Student: Here are the two molecules. The target is a penicillin-binding protein transpeptidase domain-containing protein from Holdemanella biformis, possibly one domain of it.
Target sequence: MQSSLKISSVEQVELLENLYRNNFNFTPANIHAVKNSIHLTASENGEFYGKTGTGRVNGQDINGWFIGFIESQNNTYFFSTNIQSEQRATGSKASDIALSILSDLNIWK
The binder is an antibody Fv, a VH and a VL.
Starting design: VH: QVQLQESGAELMKPGASVKLSCKTSGYTFTDYDMEWLKQRPGHGLEWVGEINPKNGKTKYNEKFKGRATFTADTSSNMAYMQLSSLTTEDSAIYYCARHMGKFPGGLDYWGQGTSVTVSS VL: DIVMTQSPSSLSVSAGEKVTLSCKSSQSDYGGVVIFAPAAWYQQKPGQAPKLLIYGTSNRASGVPDRFTGSGSGTDFTLTISSVQAEDLAVYYCQNNLGNQLTFGAGTKLELK

In silico complex, binder last:
Amino acid sequence: MQSSLKISSVEQVELLENLYRNNFNFTPANIHAVKNSIHLTASENGEFYGKTGTGRVNGQDINGWFIGFIESQNNTYFFSTNIQSEQRATGSKASDIALSILSDLNIWK
Amino acid sequence: QVQLQESGAELMKPGASVKLSCKTSGYTFTDYDMEWLKQRPGHGLEWVGEINPKNGKTKYNEKFKGRATFTADTSSNMAYMQLSSLTTEDSAIYYCARHMGKFPGGLDYWGQGTSVTVSS
Amino acid sequence: DIVMTQSPSSLSVSAGEKVTLSCKSSQSDYGGVVIFAPAAWYQQKPGQAPKLLIYGTSNRASGVPDRFTGSGSGTDFTLTISSVQAEDLAVYYCQNNLGNQLTFGAGTKLELK
Repeated sequence: MQSSLKISSVEQVELLENLYRNNFNFTPANIHAVKNSIHLTASENGEFYGKTGTGRVNGQDINGWFIGFIESQNNTYFFSTNIQSEQRATGSKASDIALSILSDLNIWK
Repeated sequence: QVQLQESGAELMKPGASVKLSCKTSGYTFTDYDMEWLKQRPGHGLEWVGEINPKNGKTKYNEKFKGRATFTADTSSNMAYMQLSSLTTEDSAIYYCARHMGKFPGGLDYWGQGTSVTVSS
Repeated sequence: DIVMTQSPSSLSVSAGEKVTLSCKSSQSDYGGVVIFAPAAWYQQKPGQAPKLLIYGTSNRASGVPDRFTGSGSGTDFTLTISSVQAEDLAVYYCQNNLGNQLTFGAGTKLELK
């Protein structure tokens, strides 16, 4: 599996969590800009941040990923999803999977 | 000064219902979720559930669903927990606690606890 | 559902010693999504309600002495008391909030020799 050739989802979320606690290694003045650049949406329960990506090899989308964090009234959650396939593994698909799971857990609605 | 004052000890028989109260002061009651917790001697803390006083929305631990009912009275800043169909397993100290209105969160203020004893 | 496992279950130390308490959540993968949430720590002295010590894994609650330090990442969390005082005799609970439930560990009892 490609996870042994790349940072695993667990490692990705740990890195994000550490960056978050260290204010993304930026000065306070720049933190707004960084968070705004990865801000996706808001709801009554908080703010959703993240990025998707698609890895493409030989014209095929073989790796989709979605990594982010959610600032909610009662907590901060860090997440990552990674899907791998011979084809049609996109960042969009990864985000659909993540949103479905986060909704089922009542983390994001 | 934030304070959560719980009602006094209850002596109950199996099959009865009990209603516990949590009087709040020193903060805006509707801005914070209220949590209810159970603690039996020699056991840890068990979450019973929560209520959002602003809109009345509740979440219950599945273990207590159907037996626990939370309400909030915003005119008196009171939260209530009713627990029905009592058994001896419900003998415990019950706490109300405020959930912080920030991320990350925790239970930053607690009531003193209400002892409920269920015996035949 | 998540289980929060605390270790040790109890320990006895001398005043002034450094103490490290461990807490681990049982799960981080949910249907192919890795999710981490921070922990909170509580102190409960005999006959009293729990008191919040640490939230967000590492943030000290108001009025909590500097000798209490929370740390961790992922599913692994620690509470460190740098120099134990007599008033620190208590049970310490970790707690995680994921989805529909607040989940507490079974507690660590701290005793002074």
Which part of the target does it sit on?

Tutor: Residues are numbered sequentially along each chain. The site joins two target helices, one with V10, V13, E14, E17 and R21, the other with I97, I101, L102 and L105, to a strand from T76 to T81 and a loop around N74 and N75. In the starting design, the long CDR-L1 of VL covers the greasy helix and strand surface, while VH works mainly near E71 to N74. Everything here, structures and outcomes alike, is a prediction model's view of the interface, not a laboratory measurement.

Student: Trial 1 is VL G31K/L98V. What do the old residues do?

Tutor: G31, in CDR-L1, only grazes target I97 and I101, and L98, in CDR-L3, rests on target Y77. The pair is predicted to bind more weakly, so the starting design remains the parent. K31 lies along I101, and V98 shifts from Y77 to L105. VH D33 and H99 also lose their hydrogen bonds to target N74. Lysine's charge probably gains little beside greasy I101, though the two mutations can't be separated.

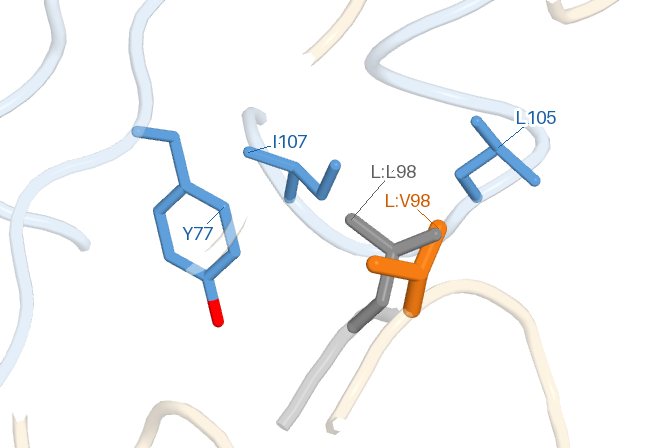
VL L98V in close-up, old side chain gray, new one orange, and target residues Y77, L105 and I107 blue. The close-ups each come from a single predicted structure, whose polar contacts are dashed; only those that persist from model to model count as bonds in the text.

Student: Trial 2 is VH H99I/G101N with VL N97Y.

Tutor: In CDR-H3, H99 hydrogen-bonds to target N74 and leans on it, while G101 lightly meets Q73. In CDR-L3, the backbone of N97 hydrogen-bonds to target N75 and Y77. The modelled interaction gets much weaker, and the parent stays. I99 finds no steady contact, N101 changes little, and Y97 keeps only a light touch on Y77, without the backbone bonds. One likely factor is that isoleucine's side chain cannot hydrogen-bond to N74, but three mutations share this result.

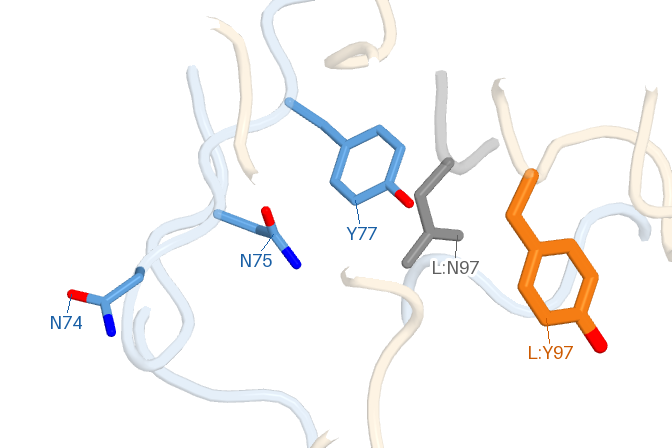
VL N97Y with target residues N74, N75 and Y77.

Student: Trial 3 is VL V33F/F36Q, both in CDR-L1.

Tutor: V33 nestles against target T81, I97, A98 and I101. F36 covers V13 and E14, and its backbone pairs with that of F78. This trial is predicted to bind far more weakly, leaving the parent unchanged. The model no longer settles on a clear placement, so there are no new contacts to read. Glutamine is polar where phenylalanine met greasy V13, which may contribute, but phenylalanine at 33 is also a large change.

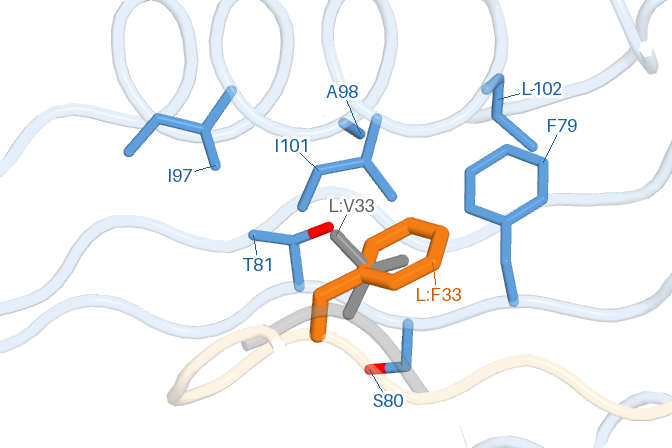
VL V33F with target residues F79, S80, T81, I97, A98, I101 and L102.

Student: Trial 4 is VL Y30F/F36I.

Tutor: Y30 sits on target L105 at one end of CDR-L1; F36 still covers V13 and E14, with its backbone paired to F78. The double mutant is predicted to bind more tightly and becomes the parent. F30 keeps L105, while I36 touches V13, E17 and F78 and preserves the backbone pairing. Losing tyrosine's polar hydroxyl beside a leucine may help, but neither mutation is isolated.

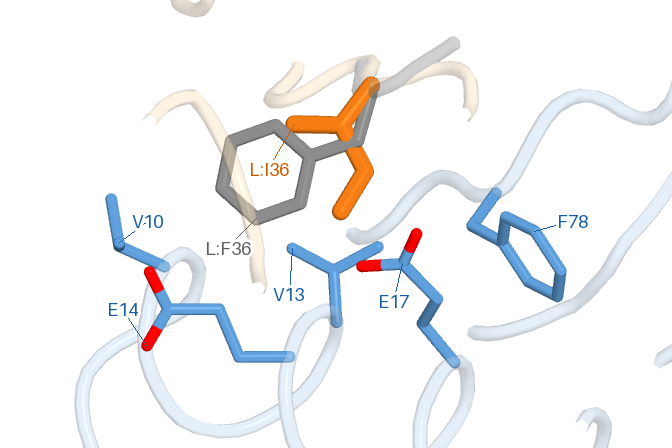
VL F36I with target residues V10, V13, E14, E17 and F78.

Student: Trial 5 is VL F30Y/G31V, on that new parent.

Tutor: F30 rests on target L105, and G31 skims I101. The modelled interaction becomes far weaker, so the parent holds. Again the model gives no clear placement, and the contacts can't explain the drop. Y30 was present in the starting design, so the added bulk of valine at 31 is a reasonable suspect, not a proven one.

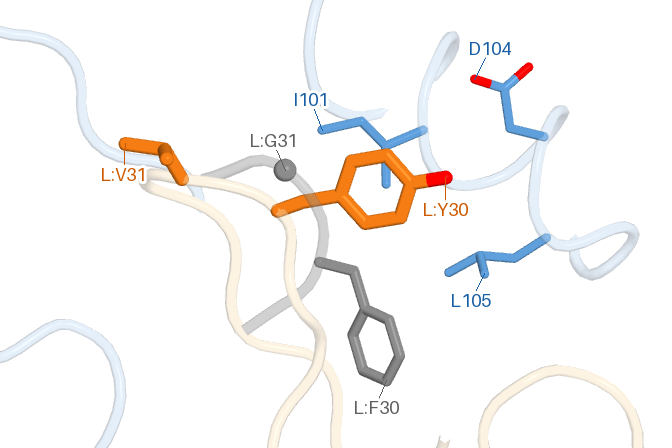
VL F30Y and G31V with target residues I101, D104 and L105.

Student: Trial 6 is VH G101N with VL I36L.

Tutor: G101 lies lightly by target Q73, while I36 touches V13, E17 and F78 and pairs through its backbone with F78. Predicted binding is much weaker, and the parent is kept. No reliable contacts emerge. Leucine is as greasy as isoleucine and differs only in shape, so simple chemistry doesn't explain so large a drop, and G101N may share the blame.

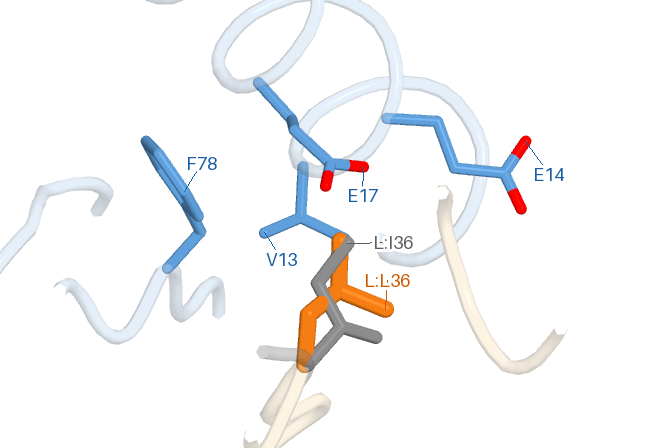
VL I36L with target residues V13, E14, E17 and F78.

Student: Trial 7 is VH H99N/F103R, both in CDR-H3.

Tutor: H99 hydrogen-bonds to target N74 and rests on it; F103 covers E71, S72 and Q73. The modelled interaction gets stronger, and this pair is carried forward as the parent. N99 still touches N74, though without the hydrogen bond. R103 stays against E71 and S72 and adds a salt bridge to E71. Arginine's positive charge suits that negative residue, which is the likeliest gain, although H99N came with it.

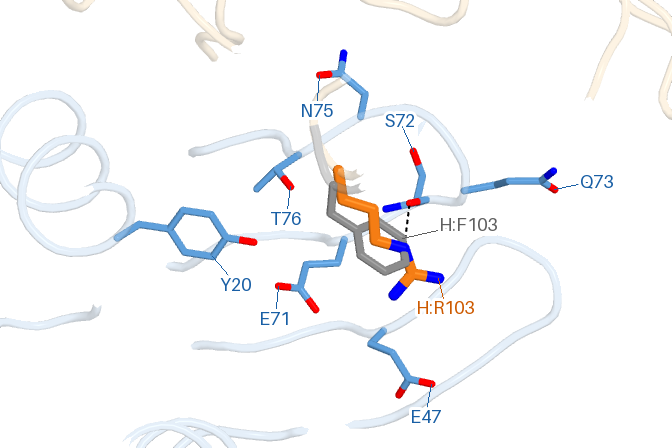
VH F103R with target residues Y20, E47, E71, S72, Q73, N75 and T76.

Student: Trial 8 is VH M100L with VL G99L.

Tutor: M100 has no steady target contact, and G99, in CDR-L3, lies lightly near target Y77, L105 and I107. Predicted binding is about the same, so the parent doesn't change. L100 also makes no steady contact. L99 settles on L105, but VL V33 loses I97 and VL N100 loses its packing against N106. The new greasy contact may simply be offset by those losses.

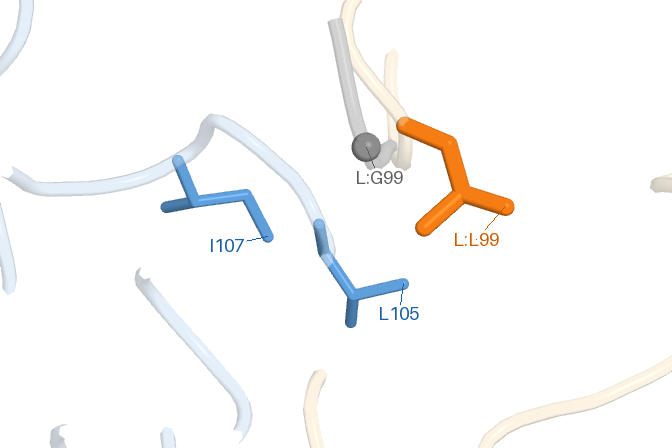
VL G99L with target residues L105 and I107.

Student: Trial 9 is VH Y32V/D33G, in CDR-H1.

Tutor: Y32 makes no steady contact, whereas D33 hydrogen-bonds to target N74. The model sees essentially no change in binding, and the parent stays. V32 remains without contact, and G33, lacking a side chain, loses the bond to N74. R103 gains contact with N75, while VL N97 loses its packing there. The D33 bond therefore seems to contribute little in this setting.

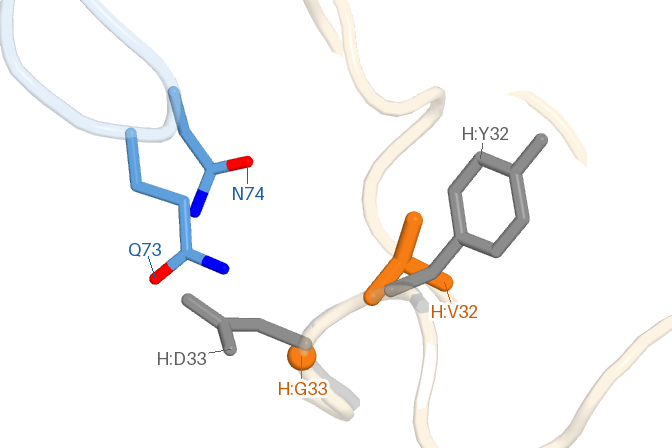
VH Y32V and D33G with target residues Q73 and N74.

Student: Trial 10 is VH R103T with VL G56D.

Tutor: R103 holds target E71 by a salt bridge and also touches S72; G56, in CDR-L2, sits loosely near R21. The pair is predicted to bind far more weakly, and the parent remains. T103 touches E71, S72, N75 and T76, but has no charge to pair with E71, a probable cost. D56 does form a salt bridge with R21, plus a backbone hydrogen bond, yet the combination still falls.

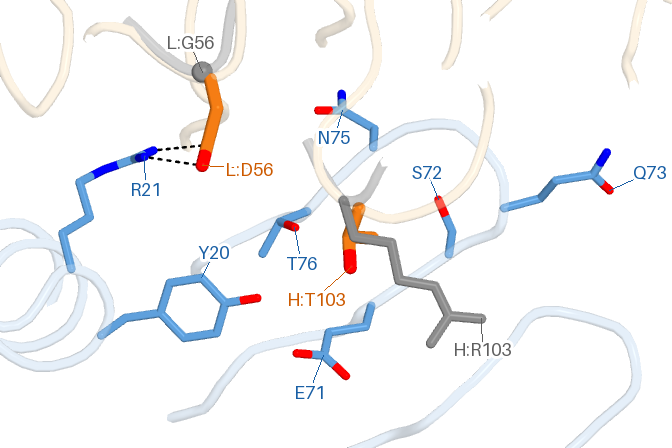
VH R103T and VL G56D with target residues Y20, R21, E71, S72, Q73, N75 and T76.

Student: Trial 11 is VL I35M/T57H.

Tutor: I35, in CDR-L1, lies on target L102, and T57, in CDR-L2, on R21. The modelled interaction gets weaker, so the parent is retained. M35 spreads over Y77, F79, L102 and I107, and H57 keeps R21 while hydrogen-bonding to E17. Meanwhile the neighbors suffer: G32 loses its backbone bond to T81, V33 its contact with T81, and A37 its contact with Y77. Methionine's extra length may disturb the loop.

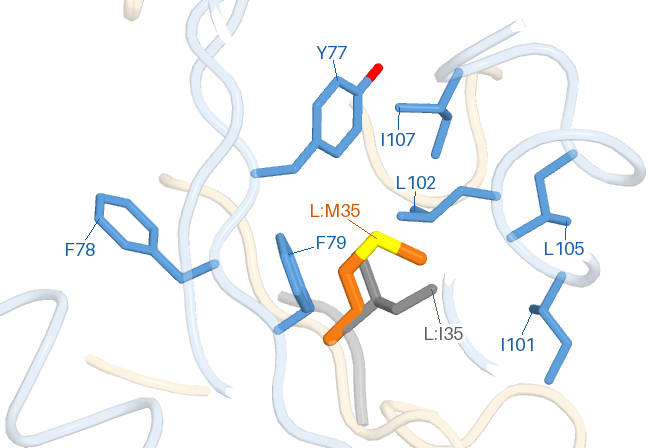
VL I35M with target residues Y77, F78, F79, I101, L102, L105 and I107.

Student: Trial 12 is VH D33A with VL F30Y/I35L.

Tutor: D33 hydrogen-bonds to target N74, F30 rests on L105, and I35 on L102. Together the changes are predicted to bind much more weakly, and the parent stands. A33 is left with a faint touch on N74, Y30 still meets L105, and L35 moves to Y77 and I107. V33 loses I97 and A37 loses Y77. These modest shifts don't fully explain so large a drop, nor do they say which mutation matters most.

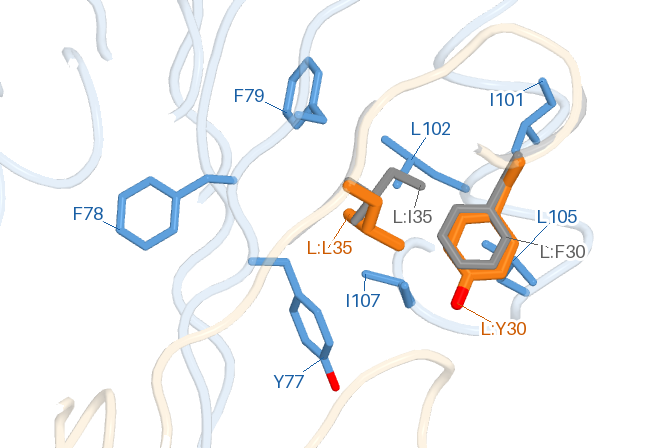
VL F30Y and I35L with target residues Y77, F78, F79, I101, L102, L105 and I107.

Student: Trial 13 is VL I35V/N97D/G99N.

Tutor: I35 touches target L102; N97 rests on N75 and bonds to it through its backbone; G99 only skims Y77, L105 and I107. The triple mutant is predicted to bind more tightly and becomes the parent. V35 and N99 both meet L105. D97 keeps the backbone bond to N75, adds side-chain hydrogen bonds to N75 and Y77, and touches both. Those polar bonds are a plausible source of the gain, but the three mutations arrive together.

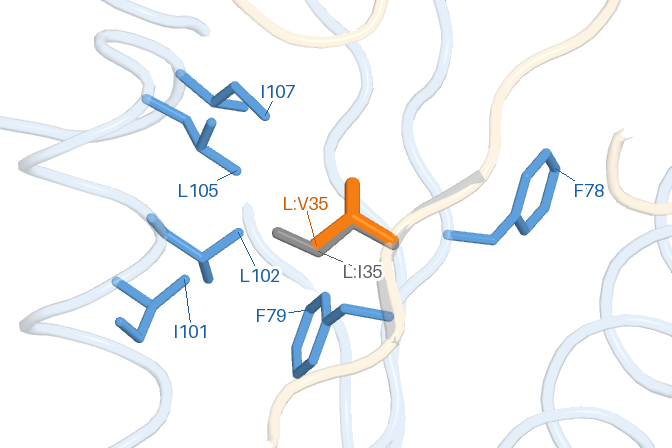
VL I35V with target residues F78, F79, I101, L102, L105 and I107.

Student: Trial 14 is VL N99R/N100E, in CDR-L3.

Tutor: N99 lies on target L105. The side chain of N100 hydrogen-bonds to the backbone of N106 and rests against that residue. Predicted binding weakens, and the parent is unchanged. R99 keeps L105, but E100 only brushes Y77 and N106, with the hydrogen bond gone. Glutamate's greater length and charge may fit poorly where asparagine was held, though R99 could matter too.

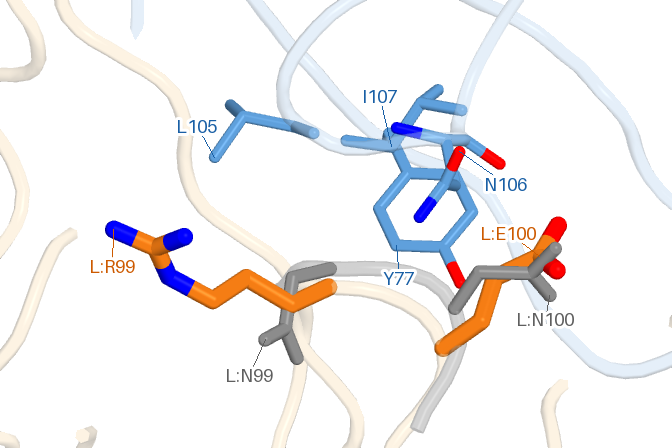
VL N99R and N100E with target residues Y77, L105, N106 and I107.

Student: Trial 15 is VL V34Y/D97E.

Tutor: V34, in CDR-L1, touches target S9, V10 and V13 and pairs with S80 through its backbone; D97 bonds to N75 and Y77. The modelled interaction is much weaker, so the parent stays. Y34 keeps V10, V13 and the backbone pairing but loses S9. E97 retains just a backbone bond to Y77. Since glutamate has the same charge as aspartate, its extra length may be the problem there, but tyrosine's bulk at 34 is equally suspect.

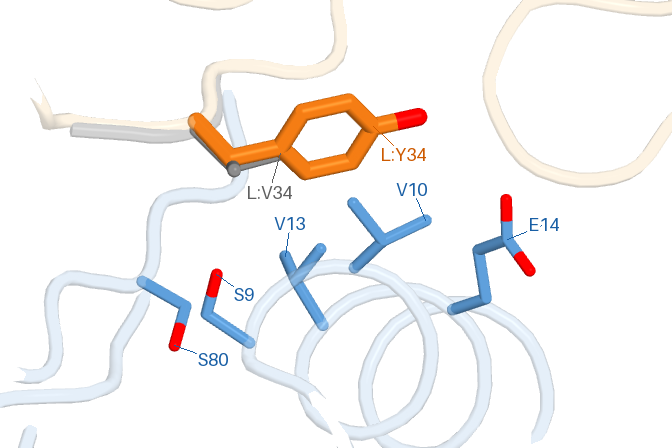
VL V34Y with target residues S9, V10, V13, E14 and S80.

Student: Trial 16 is VH R103H with VL L98W.

Tutor: R103 forms the salt bridge to target E71, its side chain hydrogen-bonds to the backbone of S72, and its own backbone bonds to Y20 and T76. L98 lies lightly near Y77, L105 and I107. This pair is predicted to bind more weakly, and the parent remains. H103 keeps the backbone bonds and touches E71 and N75, but loses the salt bridge and S72. W98 rests on Y77. Histidine is shorter and often uncharged, so it probably replaces arginine poorly.

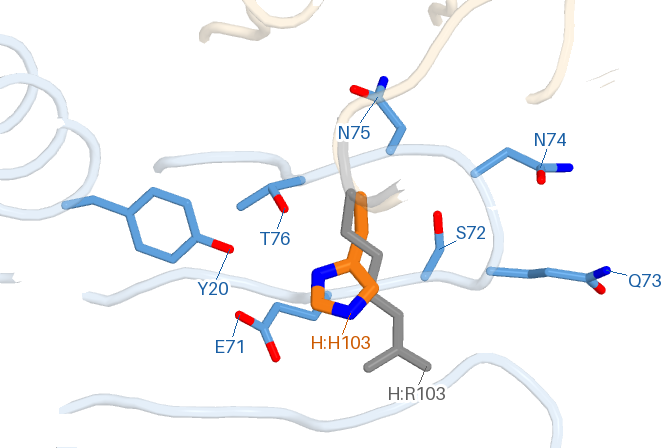
VH R103H with target residues Y20, E71, S72, Q73, N74, N75 and T76.

Student: Trial 17 is VH N99Y with VL I36V.

Tutor: N99 touches target N74, while I36 reaches V13, E14, E17 and F78 and pairs with F78 through its backbone. The modelled interaction weakens, and the parent is kept. Y99 has no steady contact. V36 keeps the backbone pairing but touches only V13, as expected of a smaller side chain. VH also loses D33's bond to N74 and K57's salt bridge to E44, so position 36 is not the whole story.

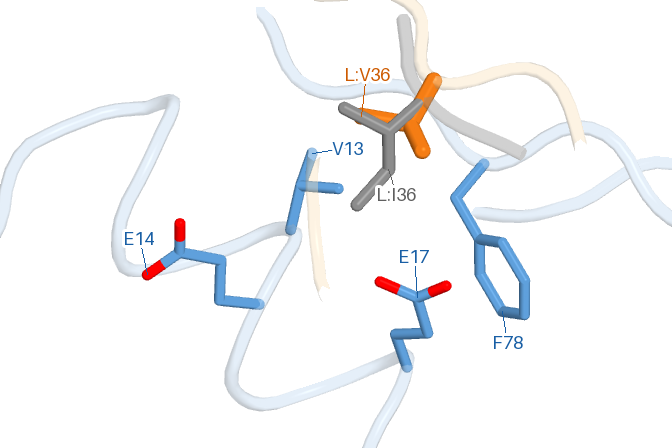
VL I36V with target residues V13, E14, E17 and F78.

Student: Which design ends up best?

Tutor: The parent from trial 13. It carries VH H99N/F103R and VL Y30F/I35V/F36I/N97D/G99N, and is predicted to bind far more tightly than the starting design.
Final design: VH: QVQLQESGAELMKPGASVKLSCKTSGYTFTDYDMEWLKQRPGHGLEWVGEINPKNGKTKYNEKFKGRATFTADTSSNMAYMQLSSLTTEDSAIYYCARNMGKRPGGLDYWGQGTSVTVSS VL: DIVMTQSPSSLSVSAGEKVTLSCKSSQSDFGGVVVIAPAAWYQQKPGQAPKLLIYGTSNRASGVPDRFTGSGSGTDFTLTISSVQAEDLAVYYCQNDLNNQLTFGAGTKLELK

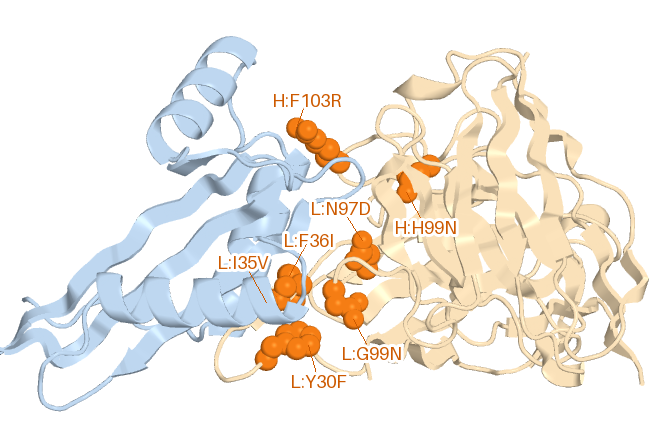
The whole final complex, target pale blue and binder pale orange, with side chains that differ from the start as orange spheres.

Student: So what does this target want from a binder?

Tutor: The predictions favor a compact, greasy CDR-L1 on the two helices and strand. In VL, that means valine at 33, 34 and 35, phenylalanine at 30 on target L105, and isoleucine at 36 on V13 and F78. Glutamine, leucine and valine at 36 all appear in weaker combinations. G31 is best left small, since lysine and valine there both accompany losses.

At the polar edge, the predictions favor arginine at VH 103 to pair with target E71; threonine and histidine both come with weaker binding. They also favor aspartate at VL 97 for N75 and Y77, and asparagine at VL 100 for N106. Asparagine at VH 99 keeps contact with N74, which isoleucine and tyrosine lose. VH D33 looks more negotiable, as glycine there, alongside Y32V, costs almost nothing.

What to avoid is polarity or extra bulk within the CDR-L1 contact, and loss of the positive charge facing E71. Extra contacts alone are no guarantee either: D56 and M35 both gain some in weaker designs. Most mutations were tested in company, so these are leanings, and single changes would be needed to confirm them.